The antibody Fv covers the face of a chelicerate profilin where the N-terminal and C-terminal helices lie side by side, together with both ends of the chain and the edge of a nearby loop and strand.

Profilin: MSWQAYVDNQICSQVSCKIAVIAGLQDGTVWAKYEADEHSKITPEELKAIADTMKNNPGAFQETGIRFGGEKFFCLHAENNLLRGRKGSSALCIVATNTCLLAAATTDGFPPGQLNTVIEKLGDYLRSSNY

Starting Fv: VH: QVQLVQSGAEVKKPGSSVKVSCKASGYTFSRHEIHWVRQAPGQGLEWMGEILPLFDNTDYNQRFKGRVTITADESTSTAYMELSSLRSEDTAVYYCARVIRAGSGALDIWGQGTLVTVSS VL: DIVMTQTPLSLSVTPGQPASISCRSSQSSVDYNGSLTKHWYLQKPGQSPQLLIYELSNRFSGVPDRFSGSGSGTDFTLKISRVEAEDVGVYYCMQHLESLTTFGQGTKLEIK

Folding the sequences together gives this model.
């Protein structure tokens, strides 16, 4: 399945997304993405900043928040391979594998538990496939 | 030995349905996509759809207009393709094939094929 | 609609001579690395298709080094540096564009 198919068929088919993205872990290069509108934009620079902070000091997110898609999410959980956040009723989940970063932010009101299950399960799958 | 073994040849009447099985062995079934590809006599390969068994998630070629249903049973390591409302032009060999790895669509292992003949 | 145009549709080659088969898609891949979406198969007479080249240029296990793949943009090519009798069959290109998978029409290779 192509990288765009993972975003479209494994994430966005199950989660109502403002943004969904799969990117290279080291440089934030976007492999595939979905953006709901002009105001929901992800950049390689944001993704690299997230990946670097997850690697070096994930606890910093609890002080700074998580900047994703031009928005700032309150950090609910931060580890080297897992971030969860919230902005109002929008949820954020970010998973790091060995080589890539998987992230999605929901539309307002979407259940955060469903988002987390989808992103973390896809992360486990890619990790077990040497990503 | 990684293998995909398909069910035997079938003869069907127009308007009926056929369900072809594809039993996997020698690898972790849930971790590799299964694609279905058909080949009418003397013709090329036509992609029908795919399933990733781990997520039980499918995608289909729109040419079949919802006539195809792909399923998987992890407990038996078996994928299924069902084609409904059969027509004479559905006479073909039907293949299942697995994807080499995540992030690729390359089909590294193919079943032996199942001939489905639709005749009035 | 995505169209995959494979050329030639048939070729007849003297053993030991090179062969080249091209595939062109009507649109580019949306994937950041379009090479990952391009593959080649051989279907020998009476057999299931078999993978030859995956992700543009990688030879599958057991495929002889006389087979190579290359390409850029919407075009990609399979080359056989020295055709042997065992190479007879129909060659198919395949490409993924978004969630769609499309095969070329096939190229029948025969020995002259």
């Amino acid at each position: 399945m192509s990288w765009q198919a993972y975003v479209d068929n494994q994430i966005c088919s199950q989660v109502s997304c403002k943004i969904a993205v799969i990117a290279g872990l080291q440089d934030g290069t976007v492999w595939a993405k979905y953006e709901a509108d002009e105001h929901s934009k992800i950049t390689p620079e944001e993704l690299k900043a997230i990946a670097d902070t997850m690697k070096n000091n994930p606890g910093a997110f609890q002080e700074t928040g998580i900047r994703f898609g031009g928005e700032k999410f309150f950090c609910l959980h931060a580890e080297n391979n897992l971030l969860r956040g919230r902005k109002g009723s929008s949820a954020l989940c970010i998973v790091a594998t060995n080589t890539c970063l998987l992230a999605a932010a929901t539309t307002d009101g979407f259940p955060p538990g469903q988002l987390n299950t989808v992103i973390e399960k896809l992360g486990d799958y890619l990790r077990s496939s040497n990503y | 030995q990684v293998q995909l073994v398909q069910s035997g040849a079938e003869v069907k009447k127009p308007g009926s349905s056929v369900k072809v099985s594809c039993k996997a062995s020698g690898y972790t079934f849930s971790r590799h996509e299964i694609h279905w590809v058909r080949q009418a006599p003397g013709q090329g390969l036509e992609w029908m759809g795919e399933i990733l068994p781990l997520f039980d998630n499918t995608d289909y070629n729109q040419r079949f207009k919802g006539r195809v249903t792909i399923t998987a049973d992890e407990s038996t390591s078996t994928a299924y393709m069902e084609l409904s409302s059969l027509r004479s032009e559905d006479t073909a060999v039907y293949y299942c094939a697995r994807v080499i790895r995540a992030g690729s669509g390359a089909l590294d292992i193919w079943g032996q094929g199942t001939l489905v003949t639709v005749s009035s | 609609d995505i169209v995959m145009t494979q050329t030639p549709l048939s070729l007849s080659v003297t053993p030991g001579q090179p062969a080249s088969i091209s595939c062109r898609s009507s649109q580019s891949s949306v994937d950041y690395n379009g090479s990952l979406t391009k593959h080649w198969y051989l279907q020998k007479p009476g057999q299931s298709p078999q993978l030859l080249i995956y992700e543009l240029s990688n030879r599958f296990s057991g495929v002889p080094d006389r087979f190579s793949g290359s390409g850029s943009g919407t075009d990609f090519t399979l080359k056989i540096s020295r055709v042997e009798a065992e190479d007879v069959g129909v060659y198919y290109c395949m490409q993924h564009l978004e969630s769609l998978t499309t095969f070329g029409q096939g190229t029948k290779l025969e020995i002259k």

All effects on binding are estimated from modelled structures, and neither the structures nor the effects have been tested experimentally. Numbering is sequential along each chain, not by an antibody scheme. Antibody residues are marked heavy or light, and the rest are profilin's. Each step starts from the parent, the best design so far.

## Step 1: heavy R101F

Heavy Arg101, in CDR-H3, hydrogen bonds to profilin's last residue, Tyr131. Replacing it with phenylalanine is predicted to weaken binding greatly, and the substitution is dropped. The variant cannot be placed reliably on the target, so there are no new contacts to interpret. Perhaps a rigid, nonpolar ring suits the chain end less well than a flexible, positively charged side chain.

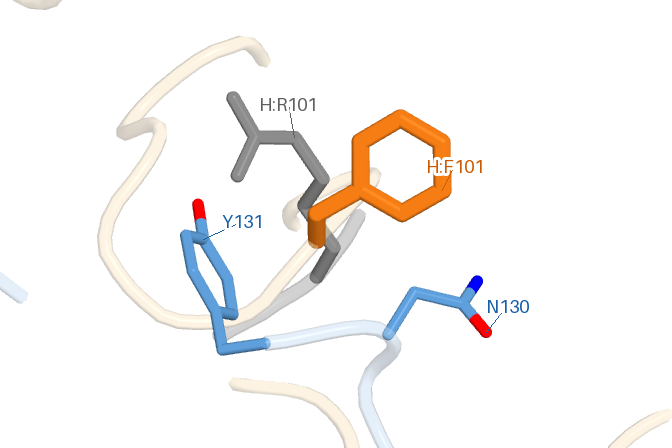
Heavy R101F beside Asn130 and Tyr131, with the old side chain gray, the new one orange and target residues blue. The close-ups each come from a single predicted structure, whose polar contacts are dashed; the discussion ignores those that don't recur across predictions.

## Step 2: heavy F55Y

Heavy Phe55, in CDR-H2, rests against Gln10, Lys121, Leu122 and Tyr125, spanning both helices. Adding a hydroxyl is expected to reduce affinity, so phenylalanine stays.

Tyrosine keeps that packing and hydrogen bonds to the backbone of Lys121 and Leu122. However, the bonds from heavy Arg31 to Ser128 and heavy Arg101 to Tyr131 disappear. Accommodating a polar group here may cost more than its new bonds repay.

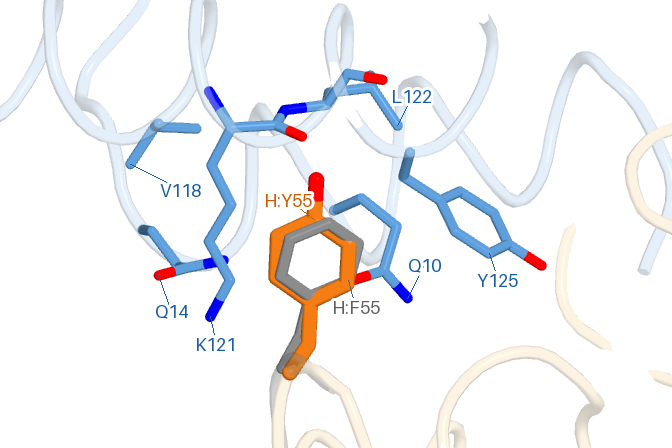
Heavy F55Y among Gln10, Lys121, Leu122 and Tyr125.

## Step 3: light D31W

Light Asp31, in CDR-L1, hydrogen bonds to the backbone of Trp3. With tryptophan in its place, the modelled interaction gets weaker, and the parent is kept.

The indole lies against profilin's Trp3 and Trp31 but gives up the backbone bond. The heavy chain gains contacts with Met1 while losing hydrogen bonds to Asn9 and Tyr6. The added aromatic packing probably cannot offset the disturbed polar contacts.

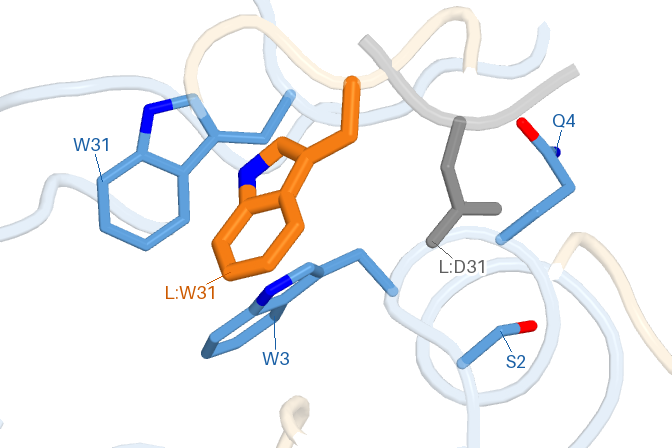
Light D31W with profilin's Ser2, Trp3, Gln4 and Trp31.

## Step 4: heavy A102L

Heavy Ala102, in CDR-H3, touches Tyr125 and bonds through its backbone to Tyr131. Leucine here is predicted to diminish binding sharply and is discarded. No dependable model of the complex emerges, so any reason is tentative, but a longer, branched side chain may project too far into the space between these tyrosines.

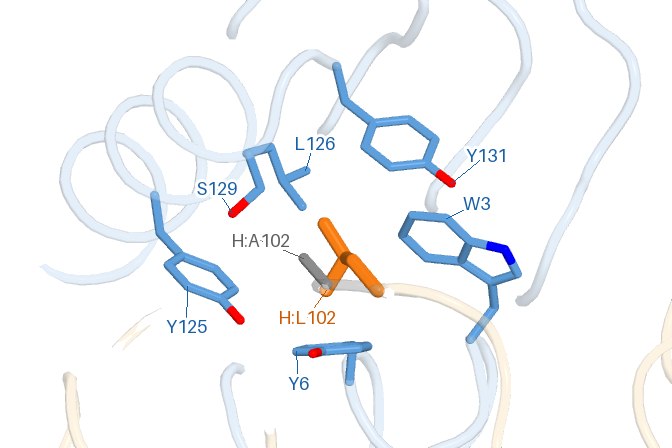
Heavy A102L near Tyr6, Tyr125, Leu126 and Tyr131.

## Step 5: light V30A

Light Val30, which contacts Gln4 from CDR-L1, is trimmed to alanine. Predicted affinity is essentially unchanged, and valine is retained. Alanine still reaches Gln4, and light Asp31 picks up packing against Trp3, suggesting that valine's extra bulk contributes little.

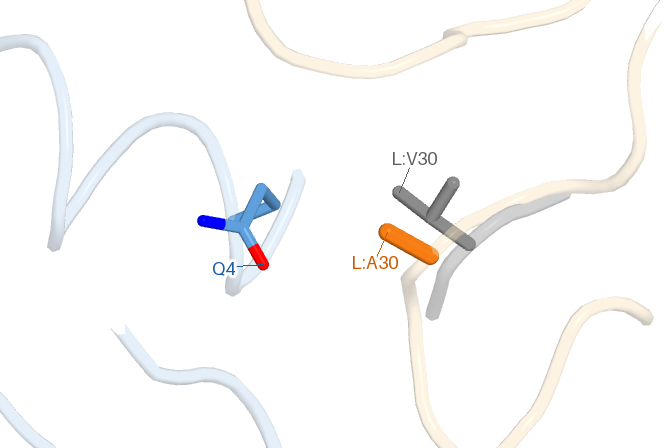
Light V30A next to Gln4.

## Step 6: heavy N57Y

Heavy Asn57, in CDR-H2, hydrogen bonds to the Asn9 backbone and touches Gln10. Substituting tyrosine is predicted to strengthen binding, and this variant becomes the parent.

The ring lies against Met1, Ala5 and Asn9, and the Fv shifts on the target. Heavy Glu50 and light His96 now bond to the Met1 backbone, and heavy Arg101 packs against Tyr131. In exchange, hydrogen bonds are lost from heavy Asp59 to Asn9, heavy Gly103 to Tyr6 and heavy Ser104 to Met1. The benefit may come from this overall reseating as much as from the ring's own contacts.

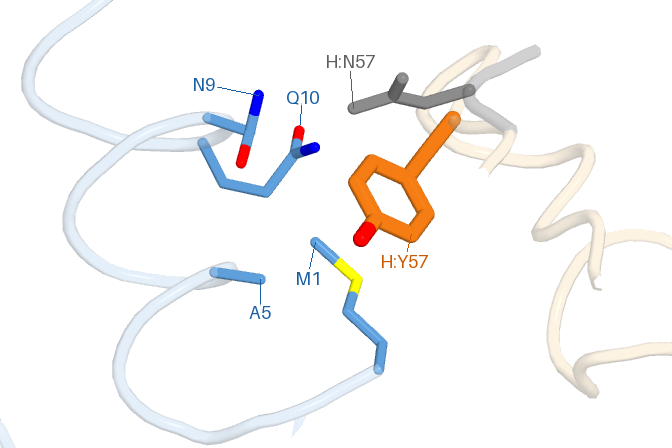
Heavy N57Y with Met1, Ala5, Asn9 and Gln10, the old binder superimposed on the new pose.

## Step 7: heavy G103P

Heavy Gly103, in CDR-H3, only grazes Met1, Trp3, Tyr6 and Tyr131. When it becomes proline, predicted affinity decreases, so glycine remains.

Proline packs against Ser2, Trp3 and Tyr131, but heavy Arg101 loses its hydrogen bond to Tyr131 and heavy Ala102 its packing with Tyr125. Proline restricts backbone angles that glycine leaves free, which may pull these neighbours out of position.

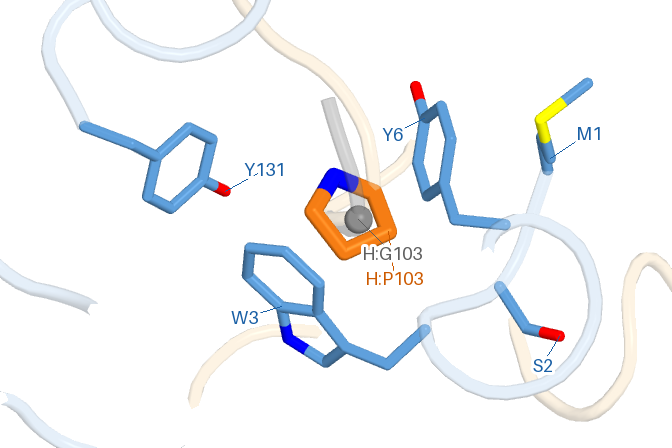
Heavy G103P among Met1, Ser2, Trp3, Tyr6 and Tyr131.

## Step 8: heavy A102P

In the current parent, heavy Ala102 contacts Tyr6, Tyr125 and Tyr131, with a backbone hydrogen bond to the last. Proline at this position is expected to enhance affinity and is carried forward with heavy N57Y.

It preserves all those contacts and also reaches Leu126 and Ser129. Unlike leucine, tried in the earlier parent, proline curls back onto the backbone. It plausibly fills a shallow hollow without overcrowding it, and may also steady the loop.

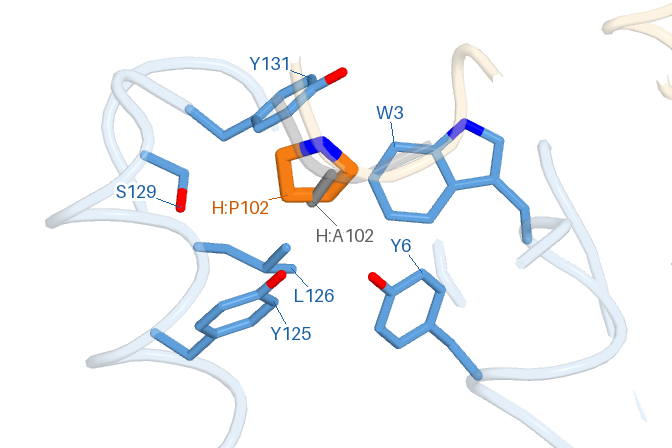
Heavy A102P with Tyr6, Tyr125, Leu126, Ser129 and Tyr131.

## Step 9: light S99N

Light Ser99, in CDR-L3, has no lasting contact with profilin. Asparagine leaves predicted binding about where it was and is not adopted. It finds no steady partner either. Neighbouring light Glu98 gains packing with Gln4 but also comes close to the similarly charged Asp8, effects that may cancel.

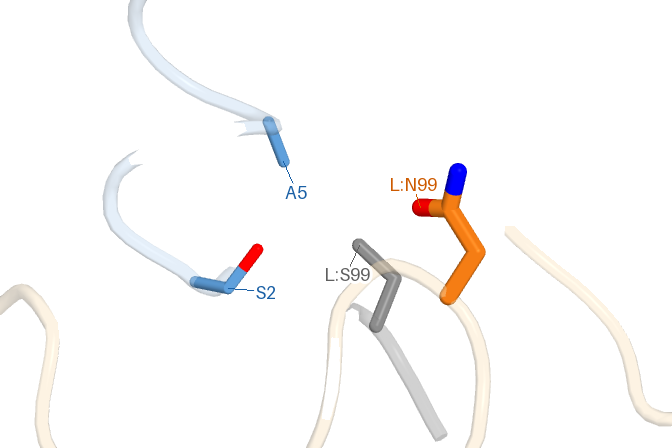
Light S99N near Ser2 and Ala5.

## Step 10: light S35Q

Light Ser35, a CDR-L1 residue that does not engage the target, becomes glutamine. The modelled interaction is about as strong as before, and serine stays. The longer side chain apparently still falls short of profilin.

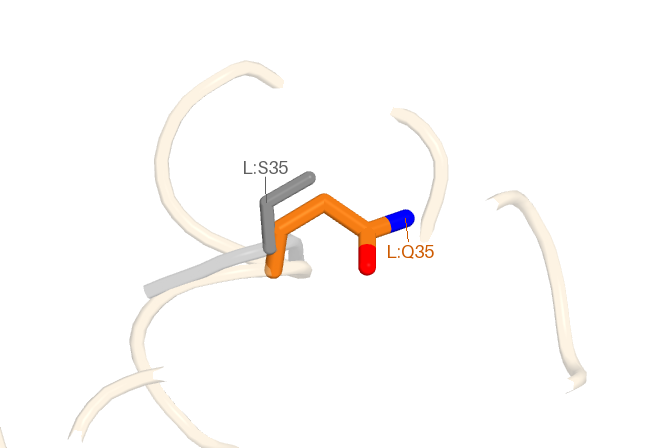
Light S35Q, with no target residue close enough to show.

## Step 11: light G34A

Light Gly34, also without a steady target contact, gains a methyl group. Predicted affinity hardly moves, so the parent stands.

Alanine stays clear of profilin too. Elsewhere, hydrogen bonds form from heavy Glu33 to Tyr6, heavy Tyr57 to Asn9 and heavy Gly103 to Met1, while those from heavy Glu50 to Met1 and light His96 to Ser2 vanish. This looks like an even trade.

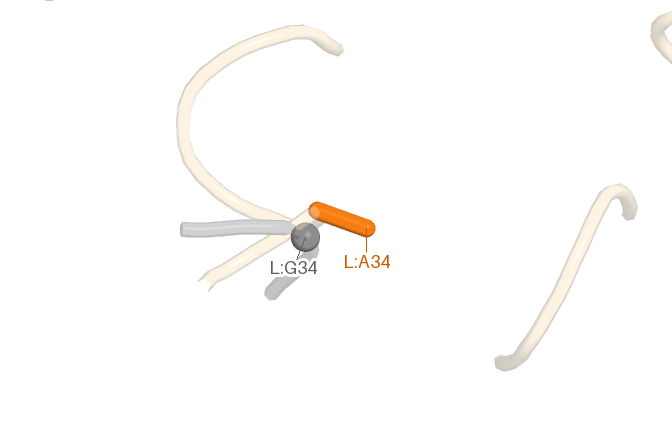
Light G34A, with no target residue within drawing range.

## Step 12: light H96F and E98D

Both substitutions fall in CDR-L3. Light His96 packs against Met1 and Ser2 and hydrogen bonds to their backbone, while light Glu98 merely brushes Ser2. Together, phenylalanine and aspartate are predicted to boost binding, and both enter the parent.

Light Phe96 keeps the packing without histidine's hydrogen bonds. Light Asp98 sits against Ser2 and bonds to its side chain and backbone, and heavy Gly103 gains a backbone bond with Met1. The shorter acid probably positions its carboxylate better for Ser2, although this step cannot separate the two substitutions.

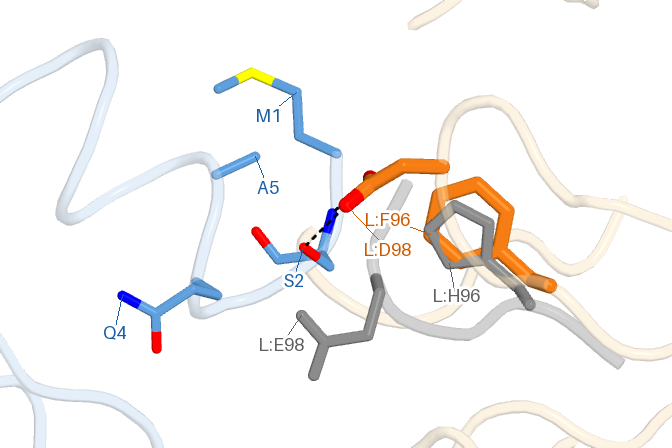
Light H96F and E98D beside Met1, Ser2, Gln4 and Ala5.

## Step 13: light F96V

Light Phe96, lying against Met1 and Ser2, is reduced to valine. Little change in affinity is expected, and phenylalanine is kept.

Valine touches only Met1. Hydrogen bonds to Tyr6 and Asn9 appear elsewhere, while others to Ser128 and the backbone of Met1 and Ser2 are lost. A smaller nonpolar side chain seems to be enough here.

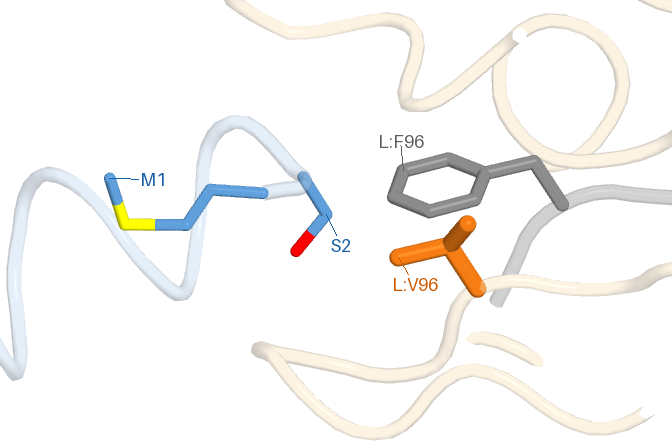
Light F96V with Met1 and Ser2.

## Step 14: heavy Y57A

Heavy Tyr57 now rests on Met1 and Asn9. Cutting it back to alanine has no clear effect on predicted binding, and tyrosine remains in the parent.

Alanine makes only glancing contact with Met1 and Gln10, while heavy Arg31 gains packing with Ser128 and heavy Glu33 bonds to Tyr6. Despite step 6, the ring appears dispensable in this background, perhaps because the substitutions adopted since then hold the Fv in place.

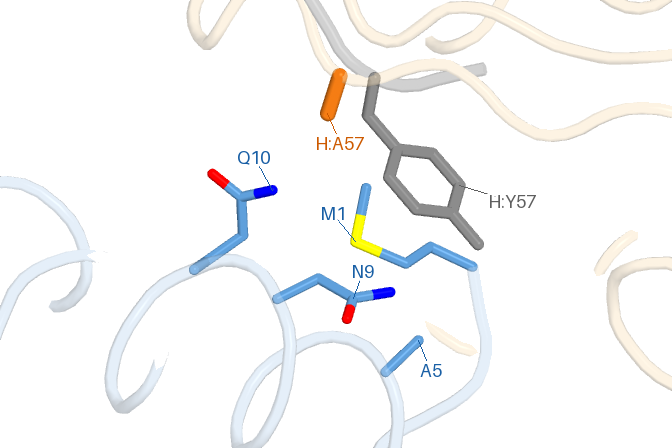
Heavy Y57A near Met1, Ala5, Asn9 and Gln10.

## Step 15: heavy Y57N

The same heavy Tyr57, against Met1 and Asn9, reverts to the original asparagine. Predicted affinity holds roughly level, and the parent is unchanged.

Asparagine touches Met1 and hydrogen bonds to Asn9 and Gln10, with the same gains elsewhere as alanine. Polar contacts may stand in for ring packing, though the alanine result suggests neither is essential. The value of a substitution can depend on the rest of the sequence.

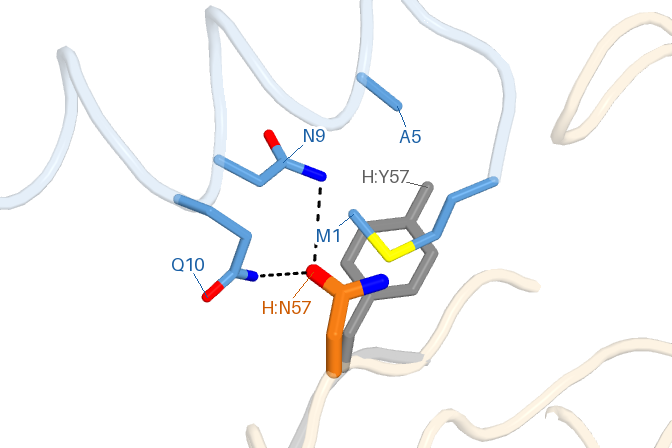
Heavy Y57N alongside Met1, Ala5, Asn9 and Gln10.

## Step 16: light D98L

Light Asp98, which bonds to the side chain and backbone of Ser2, is replaced by similarly shaped but nonpolar leucine. This is predicted to weaken binding, so aspartate stays.

Leucine's side chain cannot hydrogen bond, and it keeps no stable contact with profilin. That supports a role for the polar hold on Ser2, without showing how much of the gain in step 12 belongs to aspartate.

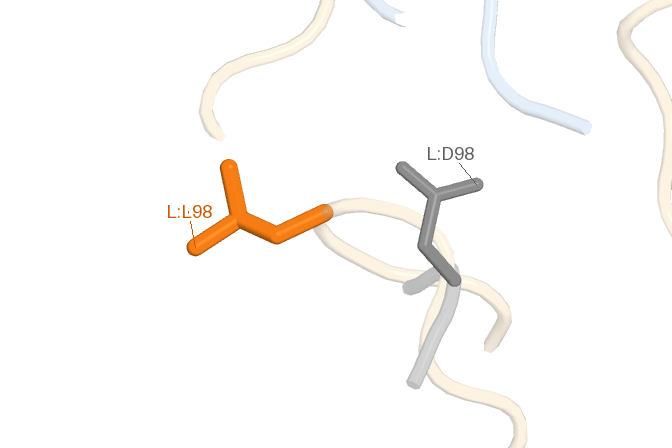
Light D98L, with the old binder superimposed on the new pose and no target residue near enough to show.

## The resulting design

The best design is the one from step 12, carrying heavy N57Y and A102P with light H96F and E98D. It is predicted to bind far more strongly than the starting Fv, and its interface is modelled with confidence.

Final Fv: VH: QVQLVQSGAEVKKPGSSVKVSCKASGYTFSRHEIHWVRQAPGQGLEWMGEILPLFDYTDYNQRFKGRVTITADESTSTAYMELSSLRSEDTAVYYCARVIRPGSGALDIWGQGTLVTVSS VL: DIVMTQTPLSLSVTPGQPASISCRSSQSSVDYNGSLTKHWYLQKPGQSPQLLIYELSNRFSGVPDRFSGSGSGTDFTLKISRVEAEDVGVYYCMQFLDSLTTFGQGTKLEIK

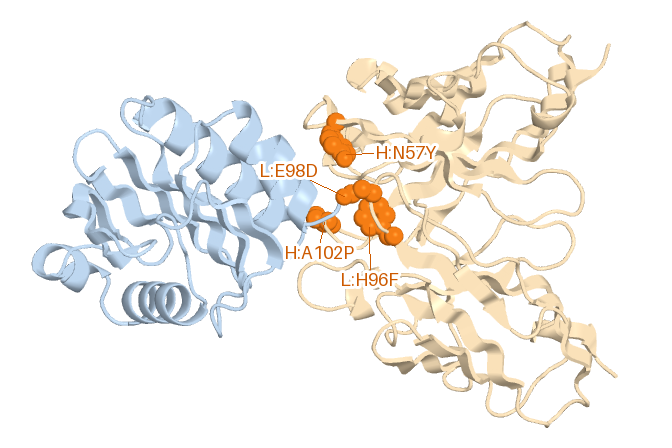
The whole final complex, with profilin pale blue, the Fv pale orange and side chains that differ from the start as orange spheres.

## What this surface wants from a binder

The predictions favor a binder that holds both ends of the profilin chain. Around Tyr125 and Tyr131, they prefer arginine to phenylalanine at heavy 101, a compact proline at heavy 102 and a flexible glycine at heavy 103. Between the helices, heavy 55 does better with an aromatic ring that has no hydroxyl.

At the N-terminus, the models favor aspartate at light 98 for hydrogen bonding to Ser2, while heavy Glu33 and heavy Glu50, neither of them varied, bond to the Met1 backbone. Light 96 can cover Met1 with either phenylalanine or valine. Heavy 57 is tolerant once the other substitutions are present, and the modest changes tried at light 30, 34, 35 and 99 make little predicted difference.

The predictions argue against leucine at heavy 102, proline at heavy 103, and hydrophobic replacements for the charged residues at heavy 101, light 31 and light 98. On this surface, added packing looks most promising when it is compact and leaves the neighbouring hydrogen bonds intact.